Mutations in a nanobody designed against a Cyanophyceae FAD-binding protein

The target was the FAD-binding FR-type domain-containing protein from Cyanophyceae.

Target sequence: MQSLDVLRRSPTADYVATVLHSVSLTPTIKAIRLRLDRDDFRFLPGQSVWPKFEQDGRKFSKIYSIASSPSSCPEIELCVSRVGWSSATLQDLAIGQSLPLRGPYGLMTLSELPQRPRLYIAEGSGIAPLKSQIDWLYECGYQYPIWLVQANPETPVHLPYQQHWQRLQQTWGNFHYREAIAQCPETVLARLRLDLATFDIVICAVGERSDQLQETILSLGAKLDQLRSEKFIAF

Starting nanobody, numbered sequentially along the chain: QVQLQESGGGLVQPGGSLRLSCAASGSISKIARLGWYRQAPGKQRELVAAIFSLGVTNYADSVKGRFTISRDNAKNTVYLQMNSLKPEDTAVYYCTAITLWYYDTYWGQGTQVTVSS

Structure prediction before any mutation:
């Protein structure tokens, strides 16, 4: 069986999600594990869902990237920074509580097994869609180099999923994890001295930080067509 | 917790075959990788074969073409078919499992394989 035979997206649809597990990753970021009410949900690594909210009679949705591999369906994990009403509402859900959501959505995805080295750069909860891709690549036995550079501008000494990355690096010789705690991620990237022209590069950070990281990568020798980036808006 | 139990080891003549089995039980999270390691006396433990949850297999060069790893998801069991066995394949063989959510690593107790005339 080819690994790609199981990688499909389902049509966008409505689901009811029930909280199975909620843990703090940092003082402001939680991982929230959800079970969807139907087993037909499928997504591509890097996609998101749109939880539905109602506040004071107004209905709205917000985008949250899925932080787990598609193989975990019908369970999915969200990585949520507490920055506004909707993120606080998600973080404050108790185990067993439910919320409606719609998905899958998103275009920054893996739809096939890549055959080039990959560089992932994440800040804060921007790690979510990248973790989805990295965990899926591990399950595929992907053998090209993968580098992950992670920072957290809100609380620089607290990085989400640290043990997850440390354990993965111990079992996956082509996976390289670097933290930007004492140095900014731009400095960490420059010190790696990677031959960036050979890489696919994925950046996920909040607002202007995504642009700044993109400028650094270009200055280090990458070309624009190697870059995929998403600007996260804090809720 | 995952518990791993190996079976199928034993004494075999050079050129012979053995099939090792490893059954996984306990509180099983999704498994990202199953594998076999071996350790000969006085040597370091080395990877022999692995099978990832999406079906890709990986082999040590020394066993390529002679050993085949496979799994039976219904039985939560991984197999190692060992053909054309050589005296240098003599070792204790260990089953391993790595979970998906946290990459926790679990080991079996090992089964002895001895290749001797």
């Amino acid at each position: 069986m080819q690994s790609l035979d199981v990688l499909r997206r389902s049509p966008t649809a409505d689901y009811v999600a029930t909280v199975l597990h909620s843990v703090s990753l940092t003082p402001t970021i939680k991982a929230i594990r959800l079970r969807l009410d139907r087993d037909d949900f499928r997504f591509l690594p890097g996609q998101s869902v749109w939880p539905k909210f109602e506040q004071d009679g107004r209905k709205f949705s917000k985008i949250y990237s899925i932080a787990s591999s598609p193989s975990s369906c019908p369970e999915i994990e969200l990585c949520v920074s507490r920055v506004g009403w909707s993120s606080a509402t998600l973080q404050d859900l108790a185990i067993g509580q439910s919320l409606p959501l719609r998905g899958p959505y998103g275009l920054m995805t893996l739809s096939e097994l890549p055959q080039r080295p990959r560089l992932y750069i994440a800040e804060g909860s921007g790690i979510a869609p990248l973790k989805s891709q990295i965990d899926w690549l591990y399950e595929c036995g992907y053998q090209y180099p993968i580098w992950l550079v992670q920072a957290n501008p809100e609380t620089p000494v607290h990085l989400p999923y640290q043990q997850h990355w440390q354990r993965l690096q111990q079992t996956w010789g082509n996976f390289h994890y670097r933290e930007a705690i004492a140095q900014c991620p731009e400095t960490v990237l420059a010190r790696l001295r990677l031959d960036l022209a050979t890489f696919d590069i994925v950046i996920c950070a909040v607002g202007e930080r995504s642009d700044q990281l993109q400028e650094t990568i270009l200055s280090l020798g990458a070309k624009l067509d190697q870059l995929r980036s998403e600007k996260f808006i804090a809720f | 917790q995952v518990q791993l139990q190996e079976s199928g080891g034993g004494l075999v003549q050079p050129g012979g075959s053995l099939r090792l089995s490893c059954a996984a039980s306990g509180s099983i999270s999704k498994i990202a990788r199953l594998g076999w390691y071996r350790q000969a006396p006085g040597k370091q433990r080395e990877l022999v074969a692995a099978i990832f949850s999406l079906g890709v297999t990986n082999y040590a060069d020394s066993v390529k073409g002679r050993f085949t790893i496979s799994r039976d998801n219904a039985k939560n069991t991984v197999y190692l078919q060992m053909n054309s066995l050589k005296p240098e394949d003599t070792a204790v063989y260990y089953c391993t499992a790595i979970t998906l959510w946290y990459y926790d690593t679990y080991w079996g107790q090992g089964t002895q394989v001895t290749v001797s005339s």

All structures and binding outcomes here were computed, and none was checked by experiment.

1. L100K, in CDR3, was predicted to boost binding greatly over the starting design and became the running best. The leucine had rested against target E139, whereas the lysine only grazed target S71, S72 and E139. Binder W101 gained contact with target E75, while binder K30 let go of target S71 and S72. Lysine may suit these polar, partly acidic surroundings better than leucine.

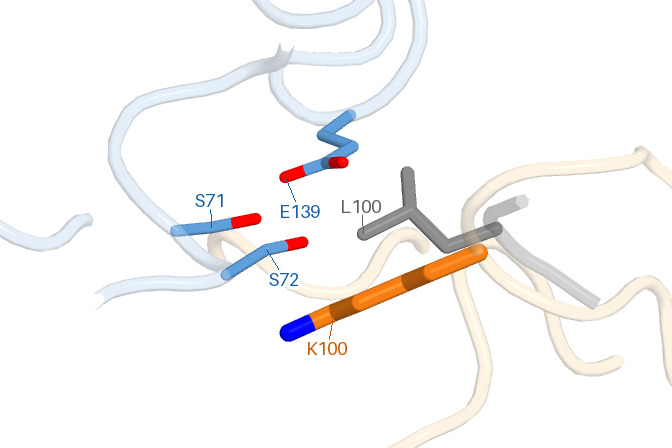
L100K beside target S71, S72 and E139, with the old side chain in gray, the new one in orange and target residues in blue. Here and below, any dashes link polar atoms that lie close in one sampled model; the text counts only contacts that most of the models share.

2. With L54P, in CDR2, predicted affinity fell steeply. The leucine had nestled against target W136, E139 and C140, forming a backbone-to-backbone hydrogen bond with E139. Proline merely brushed target V6, and the nanobody shifted, losing contacts with target Y138 and gaining others at C140 and G141. Proline's rigid ring and lack of an amide hydrogen probably disrupted the backbone pairing.

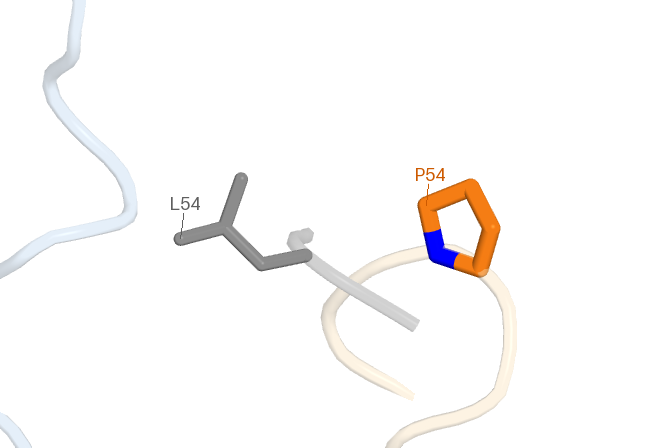
L54P, with the old binder overlaid on the new pose and no target residue near enough to draw.

3. Y102F, in CDR3, was predicted to diminish binding. The backbone hydrogen bond to target R167 survived, but the side-chain bond to target R33 disappeared. Because phenylalanine lacks only the hydroxyl of tyrosine, that group appeared to matter.

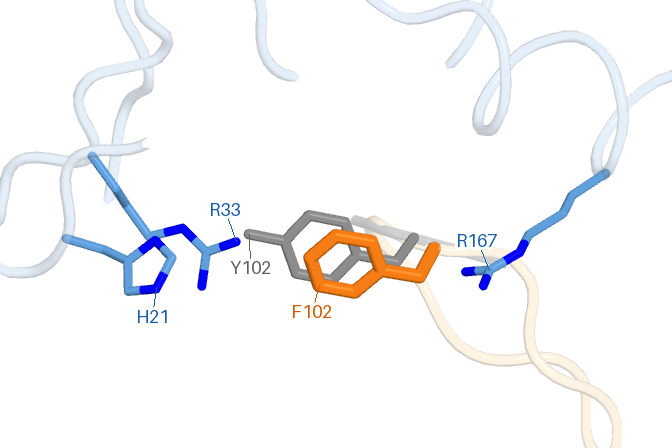
Y102F with target H21, R33 and R167.

4. Predicted affinity fell with N58Y, in CDR2. The asparagine had made marginal contact with target Q143, and the larger tyrosine found no stable partner. So small a change in contacts did not explain the loss.

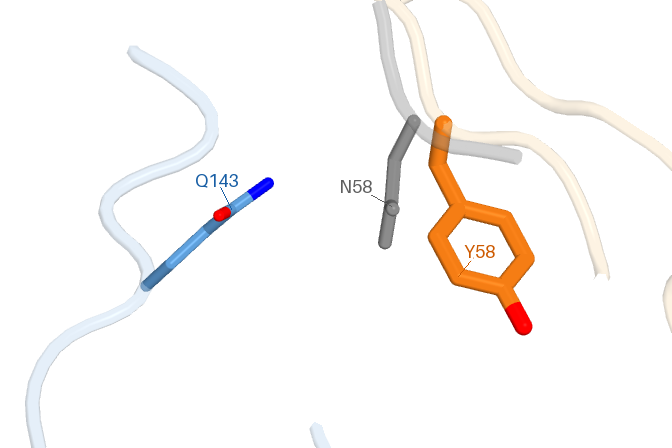
N58Y and target Q143.

5. R33L, in the binder's CDR1, was predicted to diminish binding sharply. The arginine had lain against target Y138, which leucine scarcely reached. Arginine's length and flat, charged tip may suit that aromatic ring better than a short aliphatic group does.

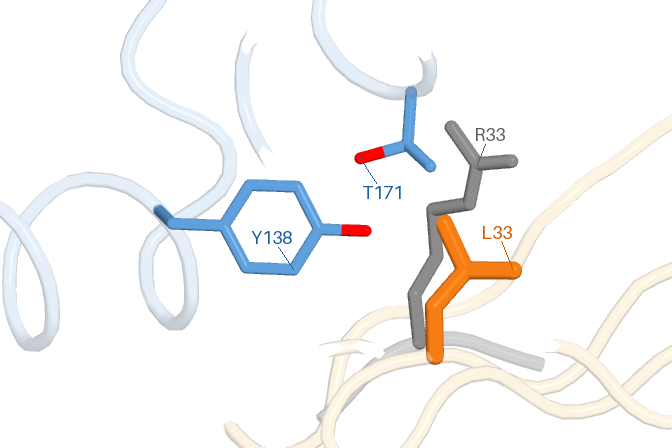
Binder R33L with target Y138 and T171.

6. When binder R33I in CDR1 was paired with I98L in CDR3, predicted affinity fell far below that of the running best. The original residues had contacted target Y138 and T171, respectively. The variant could not be placed reliably on the target, so its contacts were unknown and the loss could not be apportioned.

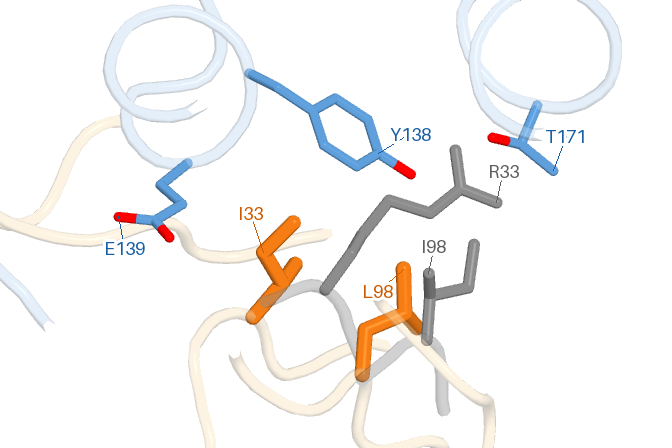
Binder R33I and I98L with target Y138, E139 and T171.

7. Together, S53I in CDR2 and Y102R in CDR3 were predicted to diminish binding greatly. Position 53 stayed in faint contact with target E139. R102 kept the backbone bond to target R167 but lost the hydrogen bond to target R33, and binder R33, V56 and W101 also lost contacts. A positive charge near the target's arginines was plausibly unfavorable, although neither mutation was tested alone.

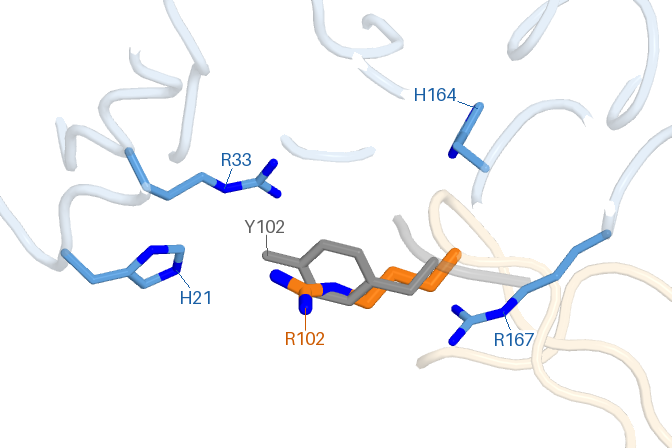
Y102R with target H21, R33, H164 and R167.

8. D104R, in CDR3, left predicted affinity about unchanged and was not kept. A salt bridge with target R167 gave way to a like charge close to that residue. Tolerance of this reversal suggested that the bridge contributed little, perhaps because water screened the charges.

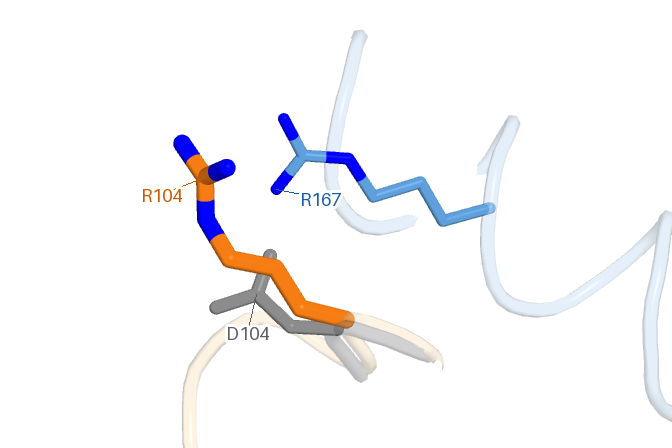
D104R beside target R167.

9. For F52K, in CDR2, predicted affinity fell. The phenylalanine had covered target Y138, E139 and G141. Lysine still met Y138 and E139 and bonded to the Y138 backbone, but it left G141, and binder Y102 lost its bond to target R33. The new hydrogen bond apparently could not replace a broad aromatic face.

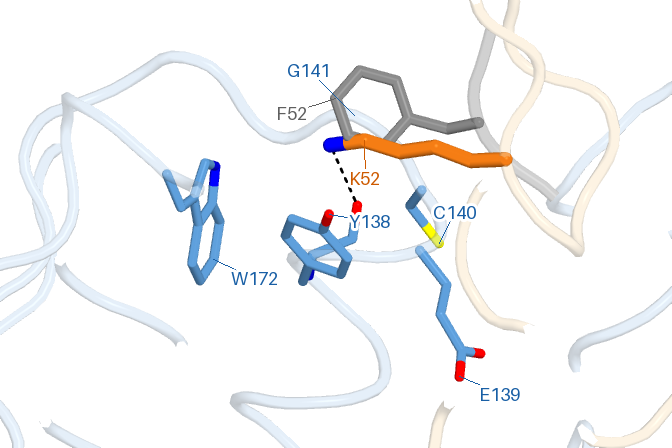
F52K with target Y138, E139, C140, G141 and W172.

10. The CDR2 pair F52Y and L54M was predicted to boost binding, and both mutations entered the running best. Y52 retained target Y138 and G141 but not E139. M54 exchanged target W136 for V6 while keeping E139, C140 and the backbone bond. Both changes conserved the general side-chain character, and the contacts did not reveal which one helped.

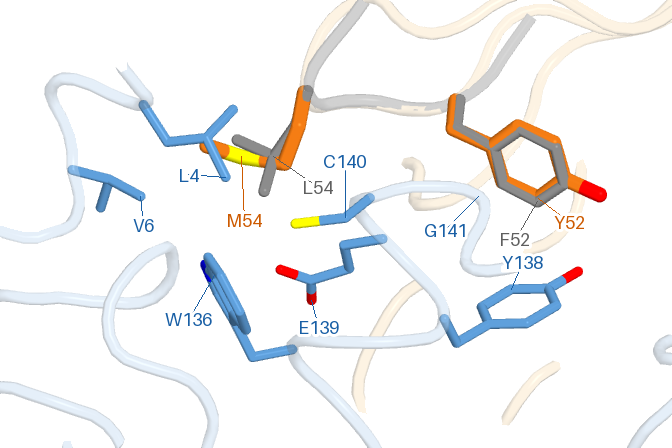
F52Y and L54M with target residues including V6, W136, Y138, E139, C140 and G141.

11. Y102W, in CDR3, brought a large fall in predicted affinity. Tryptophan made a backbone hydrogen bond to target R167 but gave up tyrosine's bond to target R33. As with phenylalanine and arginine, the missing hydroxyl was a likely cause, possibly compounded here by bulk.

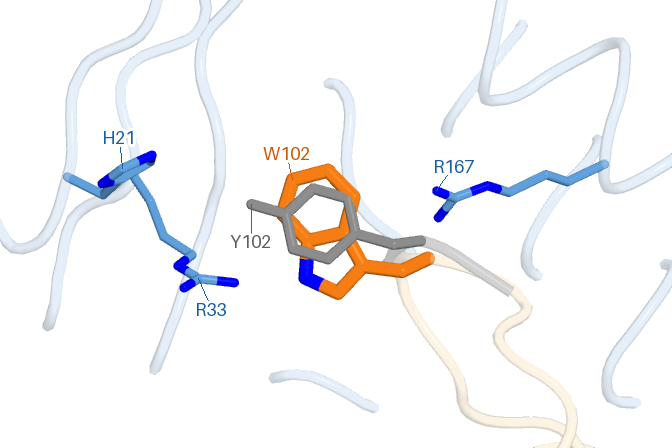
Y102W with target H21, R33 and R167.

12. Predicted affinity held roughly steady with I98V, in CDR3, and the running best kept isoleucine. Valine preserved the contact with target T171 and added one with Y138. The site seemed to accept a slightly smaller β-branched side chain without benefiting from it.

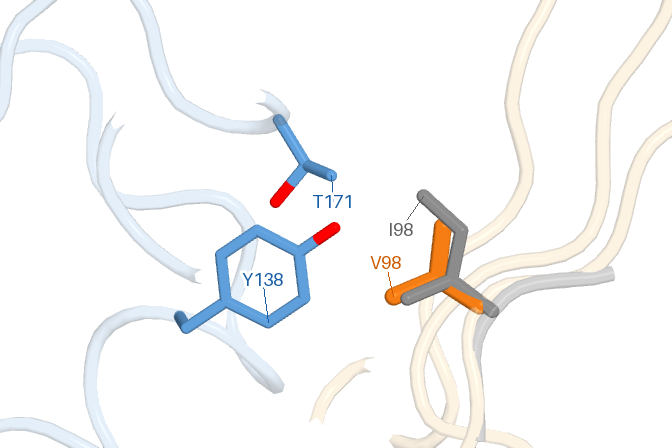
I98V with target Y138 and T171.

13. Y103H, also in CDR3, was predicted to diminish binding. The tyrosine had hydrogen-bonded to target D135 while sitting against target Y138, H164 and L168. Histidine retained only Y138 and L168, and binder W101 lost its backbone bond to target H164. The shorter side chain probably could not reach D135.

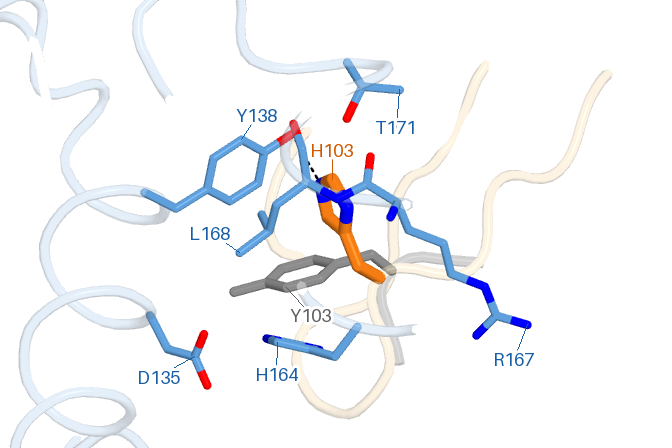
Y103H with target D135, Y138, H164, R167, L168 and T171.

14. Predicted affinity fell sharply when Y52W in CDR2 was combined with Y103M in CDR3. W52 added contact with target E139 and a bond to the Y138 backbone. M103 kept tyrosine's packing partners and added target R167, but lost the bond to target D135. The bonds from binder W101 to target H164 and from binder Y102 to target R33 also vanished. These polar losses may have outweighed the gains, though neither mutation could be singled out.

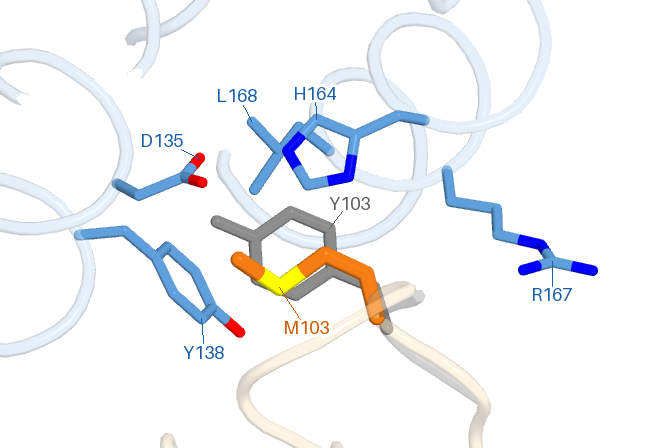
Y103M with target D135, Y138, H164, R167 and L168.

15. With V56G, in CDR2, predicted affinity rose, and the mutation was carried forward. Valine had leaned on target C140 and G141, while glycine hardly met C140. Binder Y52 now reached target C140, which suggested that removing the side chain let the ring settle closer.

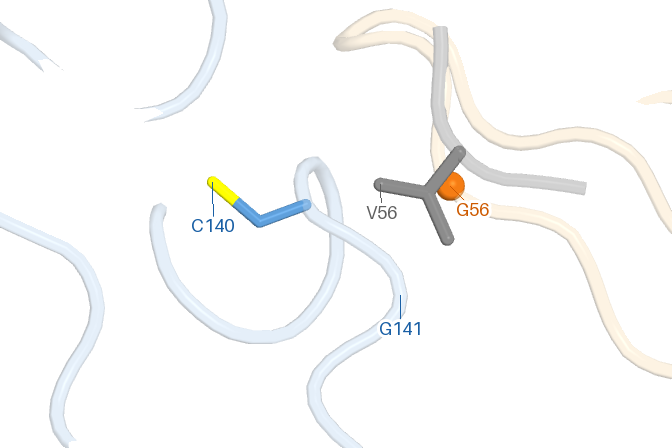
V56G beside target C140 and G141.

16. I98L, in CDR3, this time alone, was predicted to diminish binding. Leucine kept target T171 and added Y138, as valine had, and binder M54 gained contact and a backbone bond with target D5. These additions did not account for the loss. A preference for β-branching at position 98 would fit all the variants tried there.

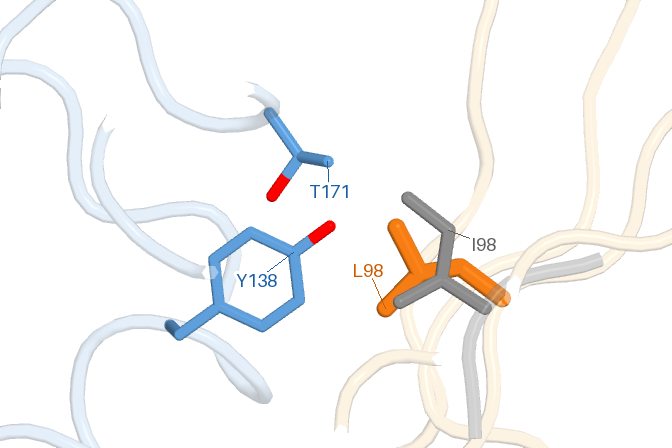
I98L with target Y138 and T171.

17. M54L in CDR2 with D104V in CDR3 was predicted to boost binding, giving a new running best. The restored leucine kept target E139, C140 and the backbone bond, and added the hydrophobic target residues V6 and W136. V104 traded the salt bridge with target R167 for a glancing contact, again suggesting that the bridge was dispensable. Fuller packing at position 54 may have helped, but the two effects were not separated.

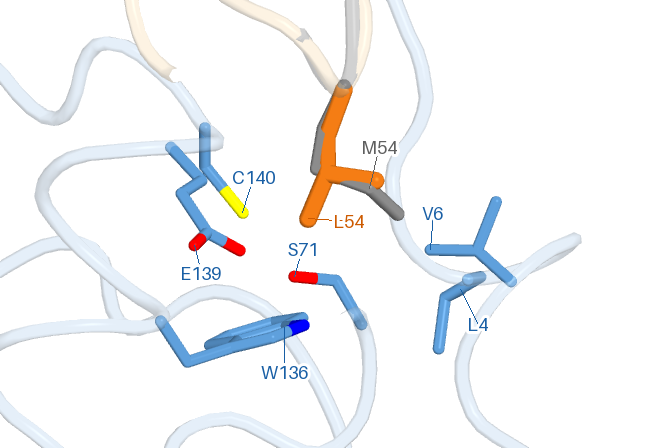
M54L with target L4, V6, S71, W136, E139 and C140.

The best design overall was variant 17, which differed from the start by F52Y, V56G, L100K and D104V. Its predicted binding was far better than that of the starting nanobody, and its interface was modelled with confidence.

Final sequence: QVQLQESGGGLVQPGGSLRLSCAASGSISKIARLGWYRQAPGKQRELVAAIYSLGGTNYADSVKGRFTISRDNAKNTVYLQMNSLKPEDTAVYYCTAITKWYYVTYWGQGTQVTVSS

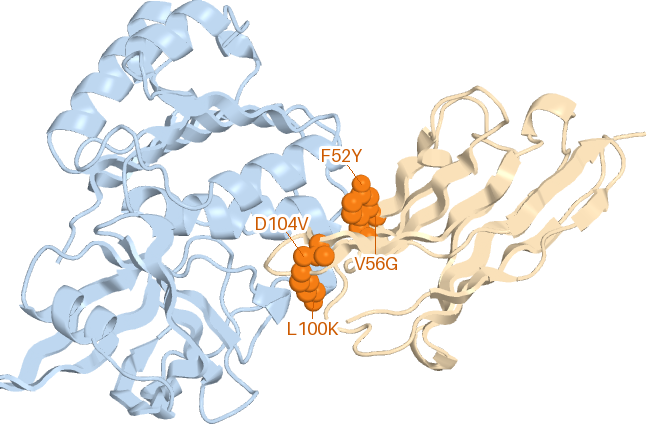
The final complex, with the target in pale blue, the binder in pale orange and side chains that differ from the start as orange spheres.

In CDR3, the predictions favored aromatic residues that also made polar contacts. Tyrosine was preferred at 102, where it hydrogen-bonded to target H21 and R33, and at 103, where it bonded to target D135 amid Y138, H164 and L168. Binder W101, never mutated, lay against target R33, S68, S72, E75 and E77. Lysine, finally bonded to target S71, was preferred to leucine at 100, and isoleucine or valine suited position 98 beside target T171.

Around target Y138 to G141, the predictions favored arginine at binder position 33, tyrosine or phenylalanine at 52, leucine or methionine at 54 with its backbone bonded to target E139, and glycine over valine at 56. They did not require an acidic residue at binder position 104. They argued against proline at 54, lysine at 52, tyrosine at 58, leucine at binder 33 or 98, and every tested replacement of Y102 or Y103.